Interviewer: The target is a Cupin 2 domain-containing protein: MSNLFADLPPEGAAEEAFATLLTAPGARIERIVSRGQASPPGFWYDQDEDEWVAVLAGAATLRFEDTPAPLNLTAGDHVWIAAHRRHRVEATADPTIWLAVHLARG

The starting nanobody, numbered sequentially along its chain, is: QVQLQESGGGLVEAGGSLRLSCLGSGLFASFAQYGWFRQAPGKEREFVASITNRGGRTNYADSVKGRFTISRDNAKNTVYLQMSSLKPEDTAVYYCAGFRPYSFTVWGQGTQVTVSS

Computed backbone of the complex, before any changes:
Amino acid sequence: MSNLFADLPPEGAAEEAFATLLTAPGARIERIVSRGQASPPGFWYDQDEDEWVAVLAGAATLRFEDTPAPLNLTAGDHVWIAAHRRHRVEATADPTIWLAVHLARG
Amino acid sequence: QVQLQESGGGLVEAGGSLRLSCLGSGLFASFAQYGWFRQAPGKEREFVASITNRGGRTNYADSVKGRFTISRDNAKNTVYLQMSSLKPEDTAVYYCAGFRPYSFTVWGQGTQVTVSS
Repeated sequence: MSNLFADLPPEGAAEEAFATLLTAPGARIERIVSRGQASPPGFWYDQDEDEWVAVLAGAATLRFEDTPAPLNLTAGDHVWIAAHRRHRVEATADPTIWLAVHLARG
Repeated sequence: QVQLQESGGGLVEAGGSLRLSCLGSGLFASFAQYGWFRQAPGKEREFVASITNRGGRTNYADSVKGRFTISRDNAKNTVYLQMSSLKPEDTAVYYCAGFRPYSFTVWGQGTQVTVSS
């Protein structure tokens, strides 16, 4: 696959779809496609790797536990998520296409 | 592809203890985090505890902190919830879950815990 907007999961898919685009020493790049999914209330992600993520299409609401205001992302927006910074996704548009770069901490 | 099966629920007296188990199959090791939620009759499903796949970092709801301990055994593809000092308000169906960013969640079928006075 060479087009990040092609080969999306079918409409009505119950779960997000993942495609690994690149694996290299210290880095992993993936495409994630959301279709309205959100984190369950009270749950926070806590990850070991730094992450840079961009929204290529659609929209999402991201919340950090340490920040009262939500972060609303639309196409072209990107965000850095430091390792162990707790976060959750409160809403996603159908579809939302994410490009995520995961960086191992040195 | 991934299936989660809870066990260990049942009837227990207040002040008692239970250990719930959640056995995963398929791509269980690929989740970033695992957790337990519970749902009492007439209430919404609520967060109980979570643990990260790597590093074993835990988080607990205030209502269970100090009484419940989440743990995992990677070799057995199993997540545990050790519950102690149980109270009637802990009565609920307990659900195991696996989580992967950004909103991917797999739920088990649930196991009933009933705490009698």

Designer: All structures and binding outcomes here are computed predictions, not measurements.

Interviewer: What does the binder swap Tyr102Gly do in CDR3?

Designer: Tyr102 lies against the target's Ile32, Val53, Val89 and Trp98 and hydrogen-bonds to its Glu51. The mutant ranks worse than the starting design, which remains the baseline. Glycine keeps only a backbone bond to target Tyr45, probably leaving a largely hydrophobic pocket empty.

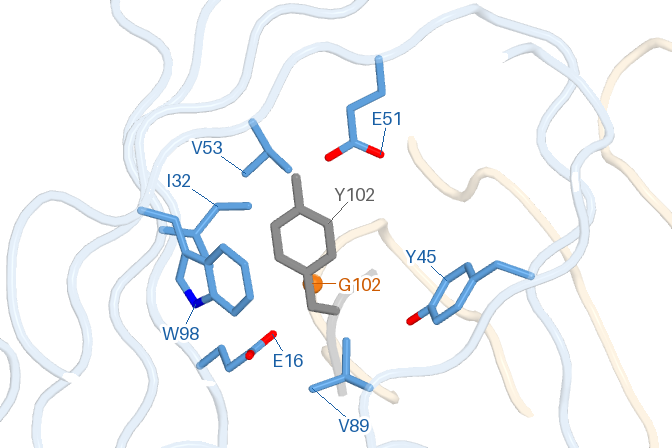
Tyr102Gly, with the old side chain in gray, the new residue in orange and target residues including Ile32, Glu51 and Trp98 in blue. These views use one predicted model apiece and draw its polar contacts as dashes; some don't hold up in repeat predictions, and the text doesn't count them.

Interviewer: And Pro101Thr/Ser103Glu, on either side?

Designer: Pro101 touches target Tyr45, while Ser103 meets target Gln37 and Ala38. The modelled interface deteriorates sharply. Threonine contacts target Phe18 instead, and glutamate sits beside target Glu16. Repulsion between those acids is plausible, though the swaps' effects cannot be separated.

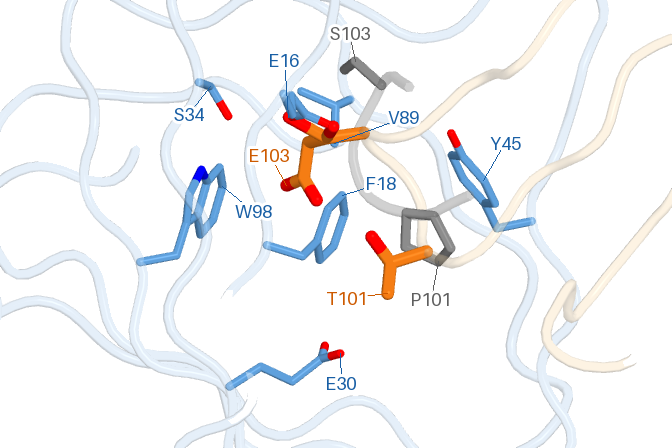
Pro101Thr/Ser103Glu near target Glu16, Phe18 and Tyr45.

Interviewer: What about Thr52Trp in CDR2?

Designer: Thr52 rests against target Asp46. This mutant scores far below the baseline. Tryptophan spreads across target Asp46, Gln47 and Asp48, while the binder's Arg57 and Asn59 lose packing contacts. The large ring may crowd its neighbours.

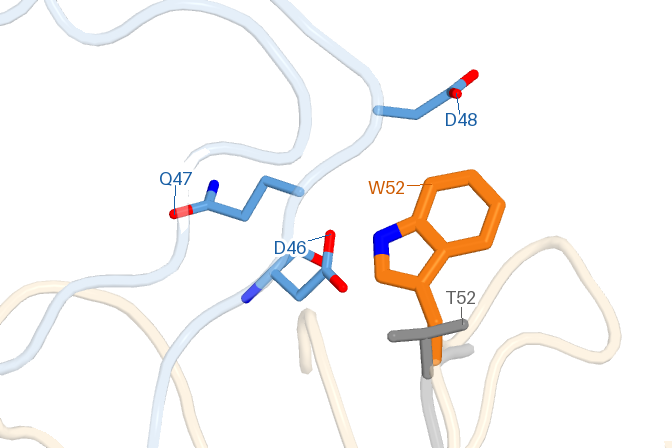
Thr52Trp beside target Asp46, Gln47 and Asp48.

Interviewer: How does Phe99Tyr fare in CDR3?

Designer: Phe99 sits against the target's Pro40 and Phe43. With tyrosine, the design is predicted to bind worse. It keeps those contacts and adds target Tyr45, so the contacts alone do not explain the result. Perhaps a hydroxyl is poorly accommodated on this nonpolar patch.

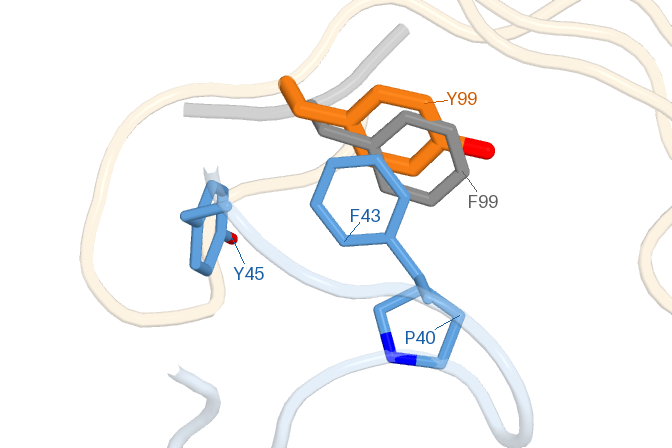
Phe99Tyr with target Pro40, Phe43 and Tyr45.

Interviewer: What happens with Asn59Arg/Phe104Tyr?

Designer: Asn59 in CDR2 hydrogen-bonds to target Arg86, and Phe104 in CDR3 covers target Glu15, Glu16 and Phe18. The mutant ranks about level, so the baseline stays. Tyrosine preserves the ring's contacts. Arginine forms a salt bridge with target Glu65 but approaches the positive Arg86, effects that may cancel.

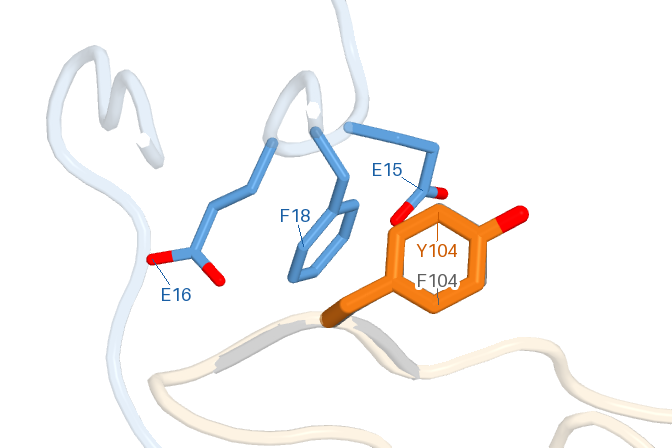
Phe104Tyr with target Glu15, Glu16 and Phe18.

Interviewer: And Ser103Arg on its own?

Designer: Ser103 sits by the target's Gln37 and Ala38, with backbone hydrogen bonds to its Glu16 and Tyr45. The mutant ranks far worse. Arginine gains a salt bridge to Glu16, but those backbone bonds disappear. The long side chain probably cannot fit without disturbing the loop, despite its complementary charge.

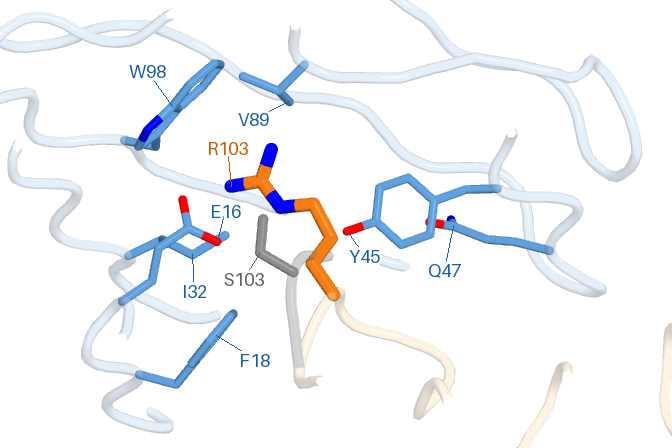
Ser103Arg near target Glu16, Tyr45 and Val89, with the old binder laid onto the new pose.

Interviewer: What does Ser50Leu do in CDR2?

Designer: Ser50 touches target Phe43. Predicted binding is much worse with leucine. It still meets Phe43, but the binder's Phe47 loses that contact, and CDR2 contacts rearrange around target Asp48. The extra bulk may shift how this face settles.

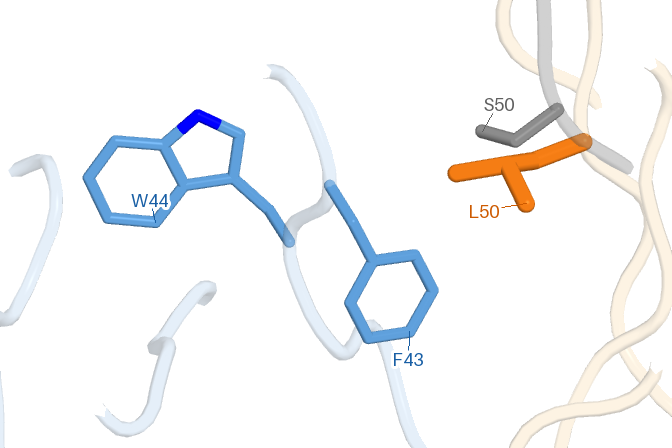
Ser50Leu beside target Phe43 and Trp44.

Interviewer: How about Leu27Phe/Tyr102Pro?

Designer: Leu27 in CDR1 has no consistent target contact, while Tyr102 occupies the pocket around target Ile32 and Trp98. The modelled interface improves, and this mutant becomes the baseline. Phe27 reaches target Phe18, and Pro102 nestles against target Ile32, Val53, Trp98 and Ala100, without tyrosine's hydrogen bonds. Unlike glycine, proline offers nonpolar surface and may stiffen the loop, but either swap could be responsible.

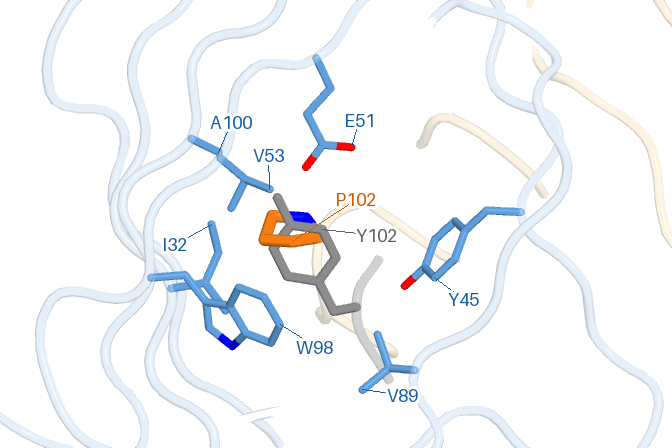
Tyr102Pro among target Ile32, Val53, Trp98 and Ala100.

Interviewer: From there, what does Pro101Leu/Phe104Ile do?

Designer: Pro101 now contacts target Tyr45, Gln47, Glu51 and His102, and Phe104 meets target Glu16, Ala17 and Phe18. The pair scores below the baseline. Leucine keeps proline's neighbours but loses a backbone bond to target His102, while isoleucine gains backbone bonds and reaches target Ile32. The contacts give no clear explanation, though losing proline's rigidity could matter.

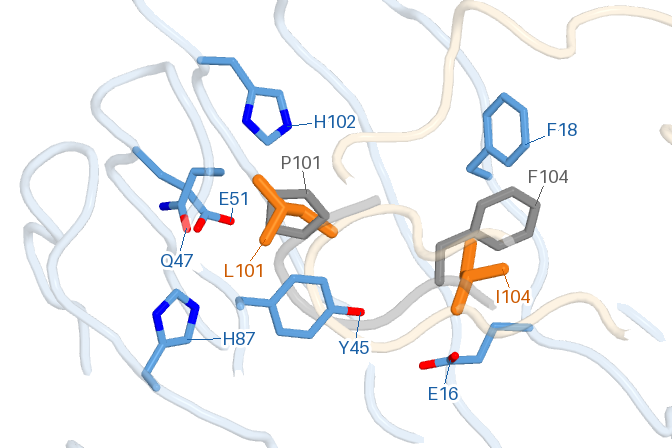
Pro101Leu/Phe104Ile near target Glu16, Phe18, Tyr45 and His102.

Interviewer: And Phe99Leu?

Designer: In this baseline, Phe99 touches target Pro40, Phe43 and Tyr45. Leucine ranks better and is carried forward. It keeps Pro40 and Phe43 but releases Tyr45, which gains a backbone hydrogen bond with binder Arg100. Binder Phe47 also regains target Phe43. Taken with the tyrosine result, this suggests that a smaller hydrophobic side chain lets its neighbours settle.

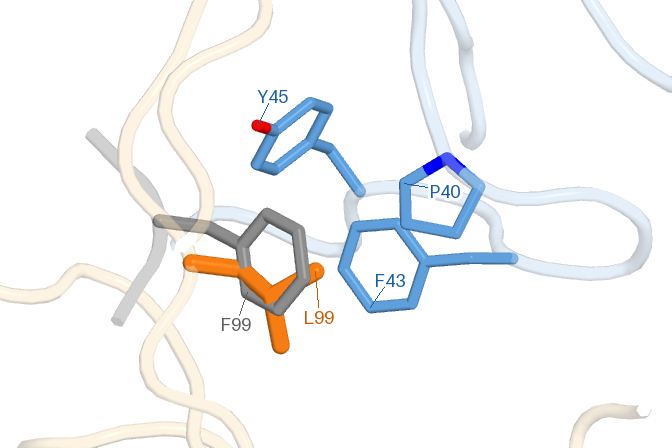
Phe99Leu with target Pro40, Phe43 and Tyr45.

Interviewer: What comes of Ser50His/Pro101Ile?

Designer: Ser50 meets target Phe43, and Pro101 meets target Tyr45 and Gln47. Here the modelled interface deteriorates greatly. Histidine adds contact with target Asp46 and isoleucine with target His87, but binder Gln33 loses its bond to the backbone of target Trp44. Crowding at position 50 would fit the leucine result there, although replacing proline may also contribute.

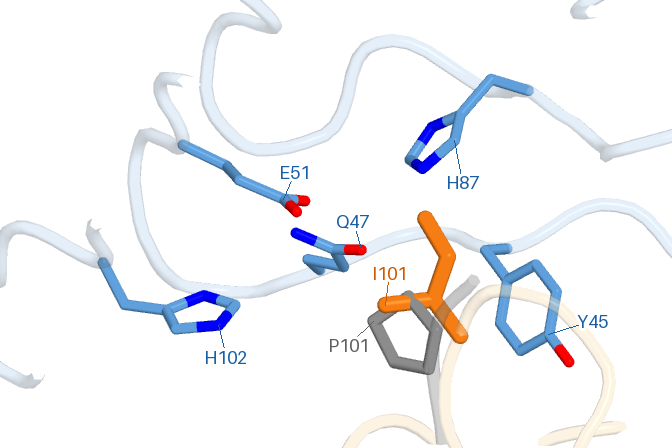
Pro101Ile near target Tyr45, Gln47 and His87.

Interviewer: What about Thr52Lys/Asn59His?

Designer: Thr52 contacts target Asp46, while Asn59 only grazes target Arg86. The mutant scores far below the baseline. Lysine forms salt bridges with target Asp46 and Asp48, and histidine hydrogen-bonds to Arg86. However, the binder's Arg54 and Gly55 lose backbone bonds to Asp48, so the new charge pairing may come at the expense of the loop's fit.

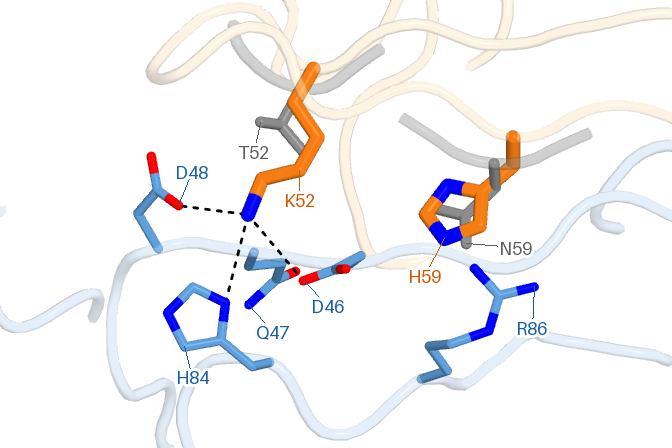
Thr52Lys/Asn59His with target Asp46, Asp48 and Arg86.

Interviewer: And Thr52Lys/Arg57His?

Designer: Both original residues touch target Asp46, with Arg57 making a salt bridge there and a hydrogen bond to target His84. This pair is predicted to bind far worse. Lysine again pairs with the acids, the same backbone bonds vanish, and histidine makes no lasting contact. Suspicion falls on the shared lysine, though neither mutant isolates it.

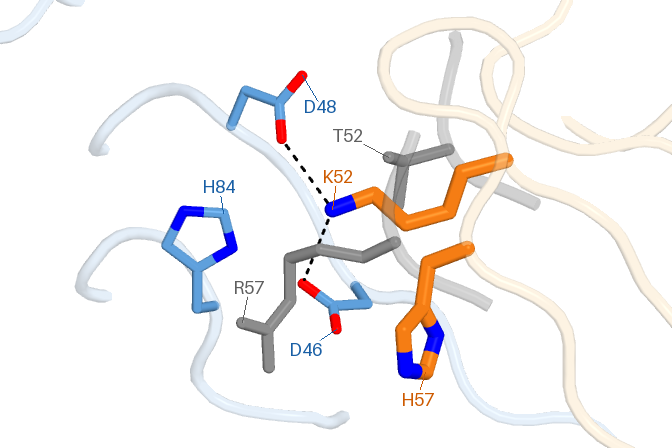
Thr52Lys/Arg57His with target Asp46, Asp48 and His84.

Interviewer: How does Thr52Ser/Ser103Ala fare?

Designer: Thr52 lies against target Asp46, and Ser103 against target Gln37 and Ala38. The mutant scores above the baseline and replaces it. Ser52 hydrogen-bonds to target Asp48, as does the backbone of binder Asn53. Ala103 keeps serine's contacts and adds target Val89. Both sites seem to suit small residues, though the credit cannot be divided.

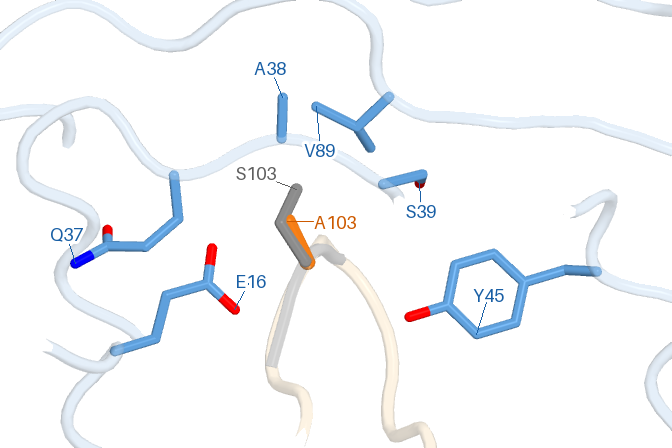
Ser103Ala among target Glu16, Gln37, Ala38 and Val89.

Interviewer: What does Gln33Tyr/Pro101Asp do?

Designer: Gln33 in CDR1 hydrogen-bonds to the target backbone at Trp44 and Asp46, while Pro101 touches target Tyr45 and Gln47. The mutant ranks worse. Tyrosine bonds to the target backbone at Asp46 and Gln47 instead, and CDR2 loses hydrogen bonds to target Asp48. Aspartate lands near target Glu51. Either a displaced CDR2 or charge repulsion could explain the decline.

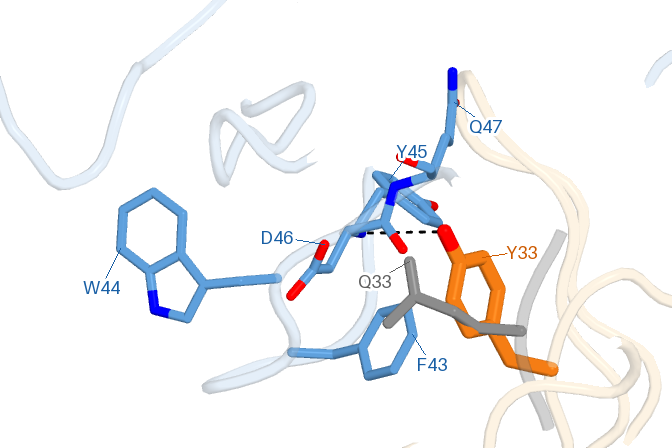
Gln33Tyr beside target Trp44, Asp46 and Gln47.

Interviewer: And Arg57Thr/Phe104Asn?

Designer: Arg57 forms a salt bridge with target Asp46, and Phe104 covers target Glu15, Glu16 and Phe18. Predicted binding is essentially unchanged, so the baseline stands. Threonine still touches Asp46, while asparagine keeps the ring's neighbours and adds hydrogen bonds to Glu15 and Glu16. Either the salt bridge and ring are dispensable, or the new bonds compensate.

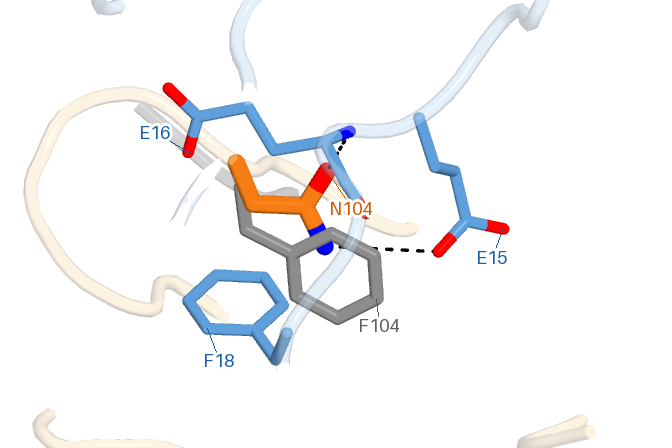
Phe104Asn with target Glu15, Glu16 and Phe18.

Interviewer: What happens with Arg100Trp in CDR3?

Designer: Arg100 touches the target's Phe18, pairs with its Glu30 despite its nearby Arg28, and makes a backbone bond to its Tyr45. The modelled interface deteriorates severely. Tryptophan contacts target Phe18, Arg28 and His102 and hydrogen-bonds to Glu30, but the salt bridge and backbone bond are gone. Binder Ala103 also loses its bond to target Glu16. Both charge and shape probably matter.

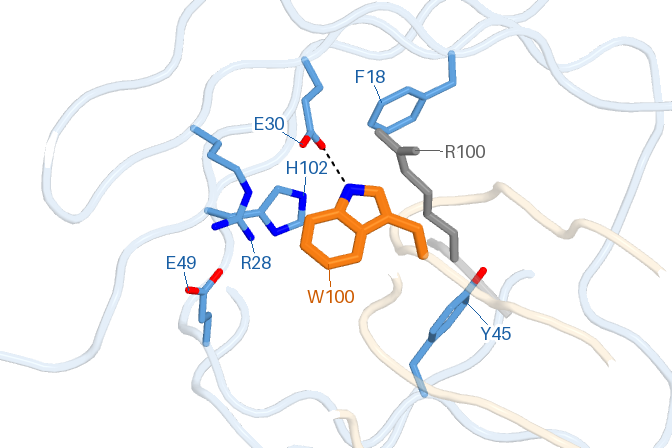
Arg100Trp among target Phe18, Arg28, Glu30 and His102.

Interviewer: What about Arg57His alone?

Designer: Arg57 lies against target Asp46 and His84. The mutant ranks about the same and is not carried forward. Histidine keeps both neighbours, trading the Asp46 salt bridge for a hydrogen bond to His84. That tolerance further implicates lysine in Thr52Lys/Arg57His, although the baseline differs.

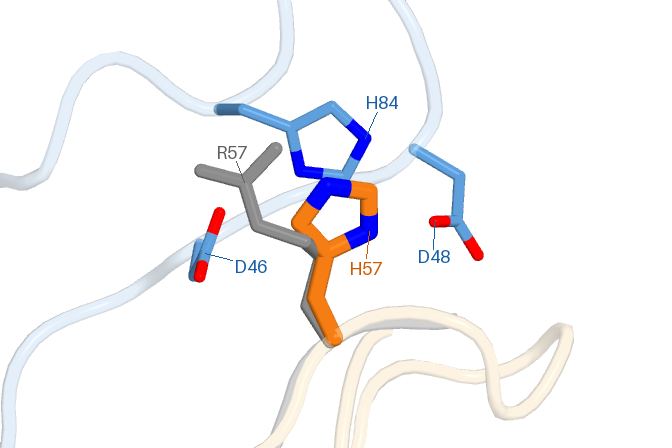
Arg57His with target Asp46, Asp48 and His84.

Interviewer: And Gln33Tyr/Arg100Lys?

Designer: Gln33 bonds to the target backbone at Trp44 and Asp46, and Arg100 pairs with target Glu30. This mutant scores below the baseline. Lysine retains only target Phe18, suggesting that positive charge alone cannot replace arginine's reach. Tyrosine again bonds to target Asp46 and Gln47, and CDR2 again loses bonds to target Asp48. Either swap may carry the cost.

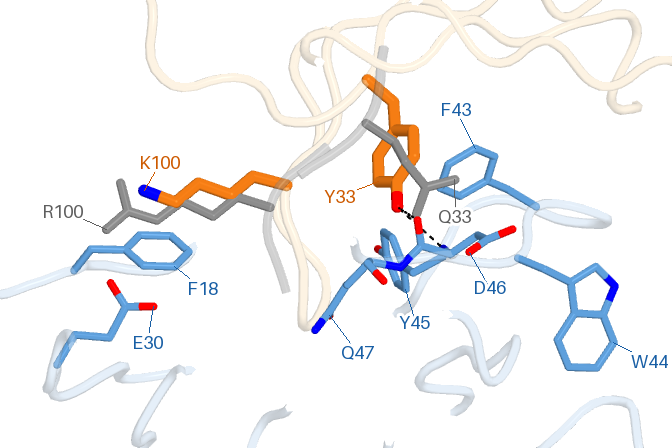
Gln33Tyr/Arg100Lys near target Phe18, Glu30, Trp44 and Asp46.

Interviewer: Which design ranks best overall?

Designer: The one carrying Leu27Phe/Thr52Ser/Phe99Leu/Tyr102Pro/Ser103Ala. It is predicted to bind far better than the start, and its interface is modelled with confidence.

Its sequence is: QVQLQESGGGLVEAGGSLRLSCLGSGFFASFAQYGWFRQAPGKEREFVASISNRGGRTNYADSVKGRFTISRDNAKNTVYLQMSSLKPEDTAVYYCAGLRPPAFTVWGQGTQVTVSS

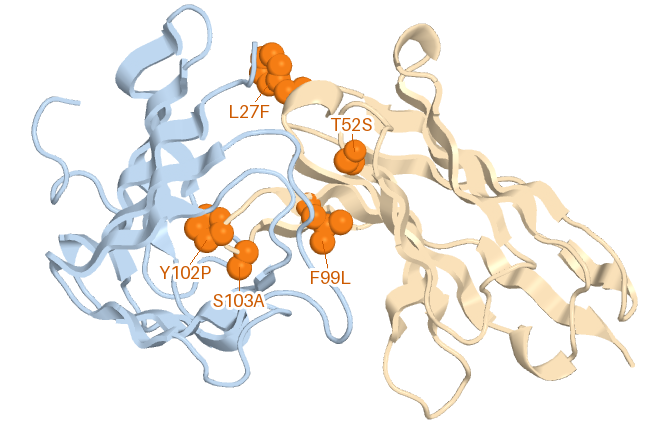
The whole final complex, with the target in pale blue, the binder in pale orange and side chains that differ from the start as orange spheres.

Interviewer: What does this target want from a binder?

Designer: The predictions favor a compact, closely fitting CDR3. That means leucine at 99 against target Pro40 and Phe43, arginine at 100 reaching target Glu30, and a nonpolar ring such as proline at 102 against target Ile32 and Trp98. A small residue at 103 keeps the backbone bond to target Glu16 and fits beside target Gln37 and Ala38. Proline at 101 seems worth retaining, though its replacements all come paired with other swaps.

Elsewhere, they favor Gln33 bonding to the target backbone and small residues at binder positions 50 and 52, with Ser52 bonding to target Asp48. The framework's Phe37, Phe47 and Trp107 cover the target stretch from Pro40 to Phe43, though no swap tests them. Binder positions 57, 59 and 104 appear more tolerant.

The predictions disfavor bulk at 50, 52 and 103, tyrosine at 99, glycine at 102, and probably acids beside target Glu16 or Glu51. Added salt bridges and larger contact surfaces tend not to help when the loops lose their backbone hydrogen bonds to the target.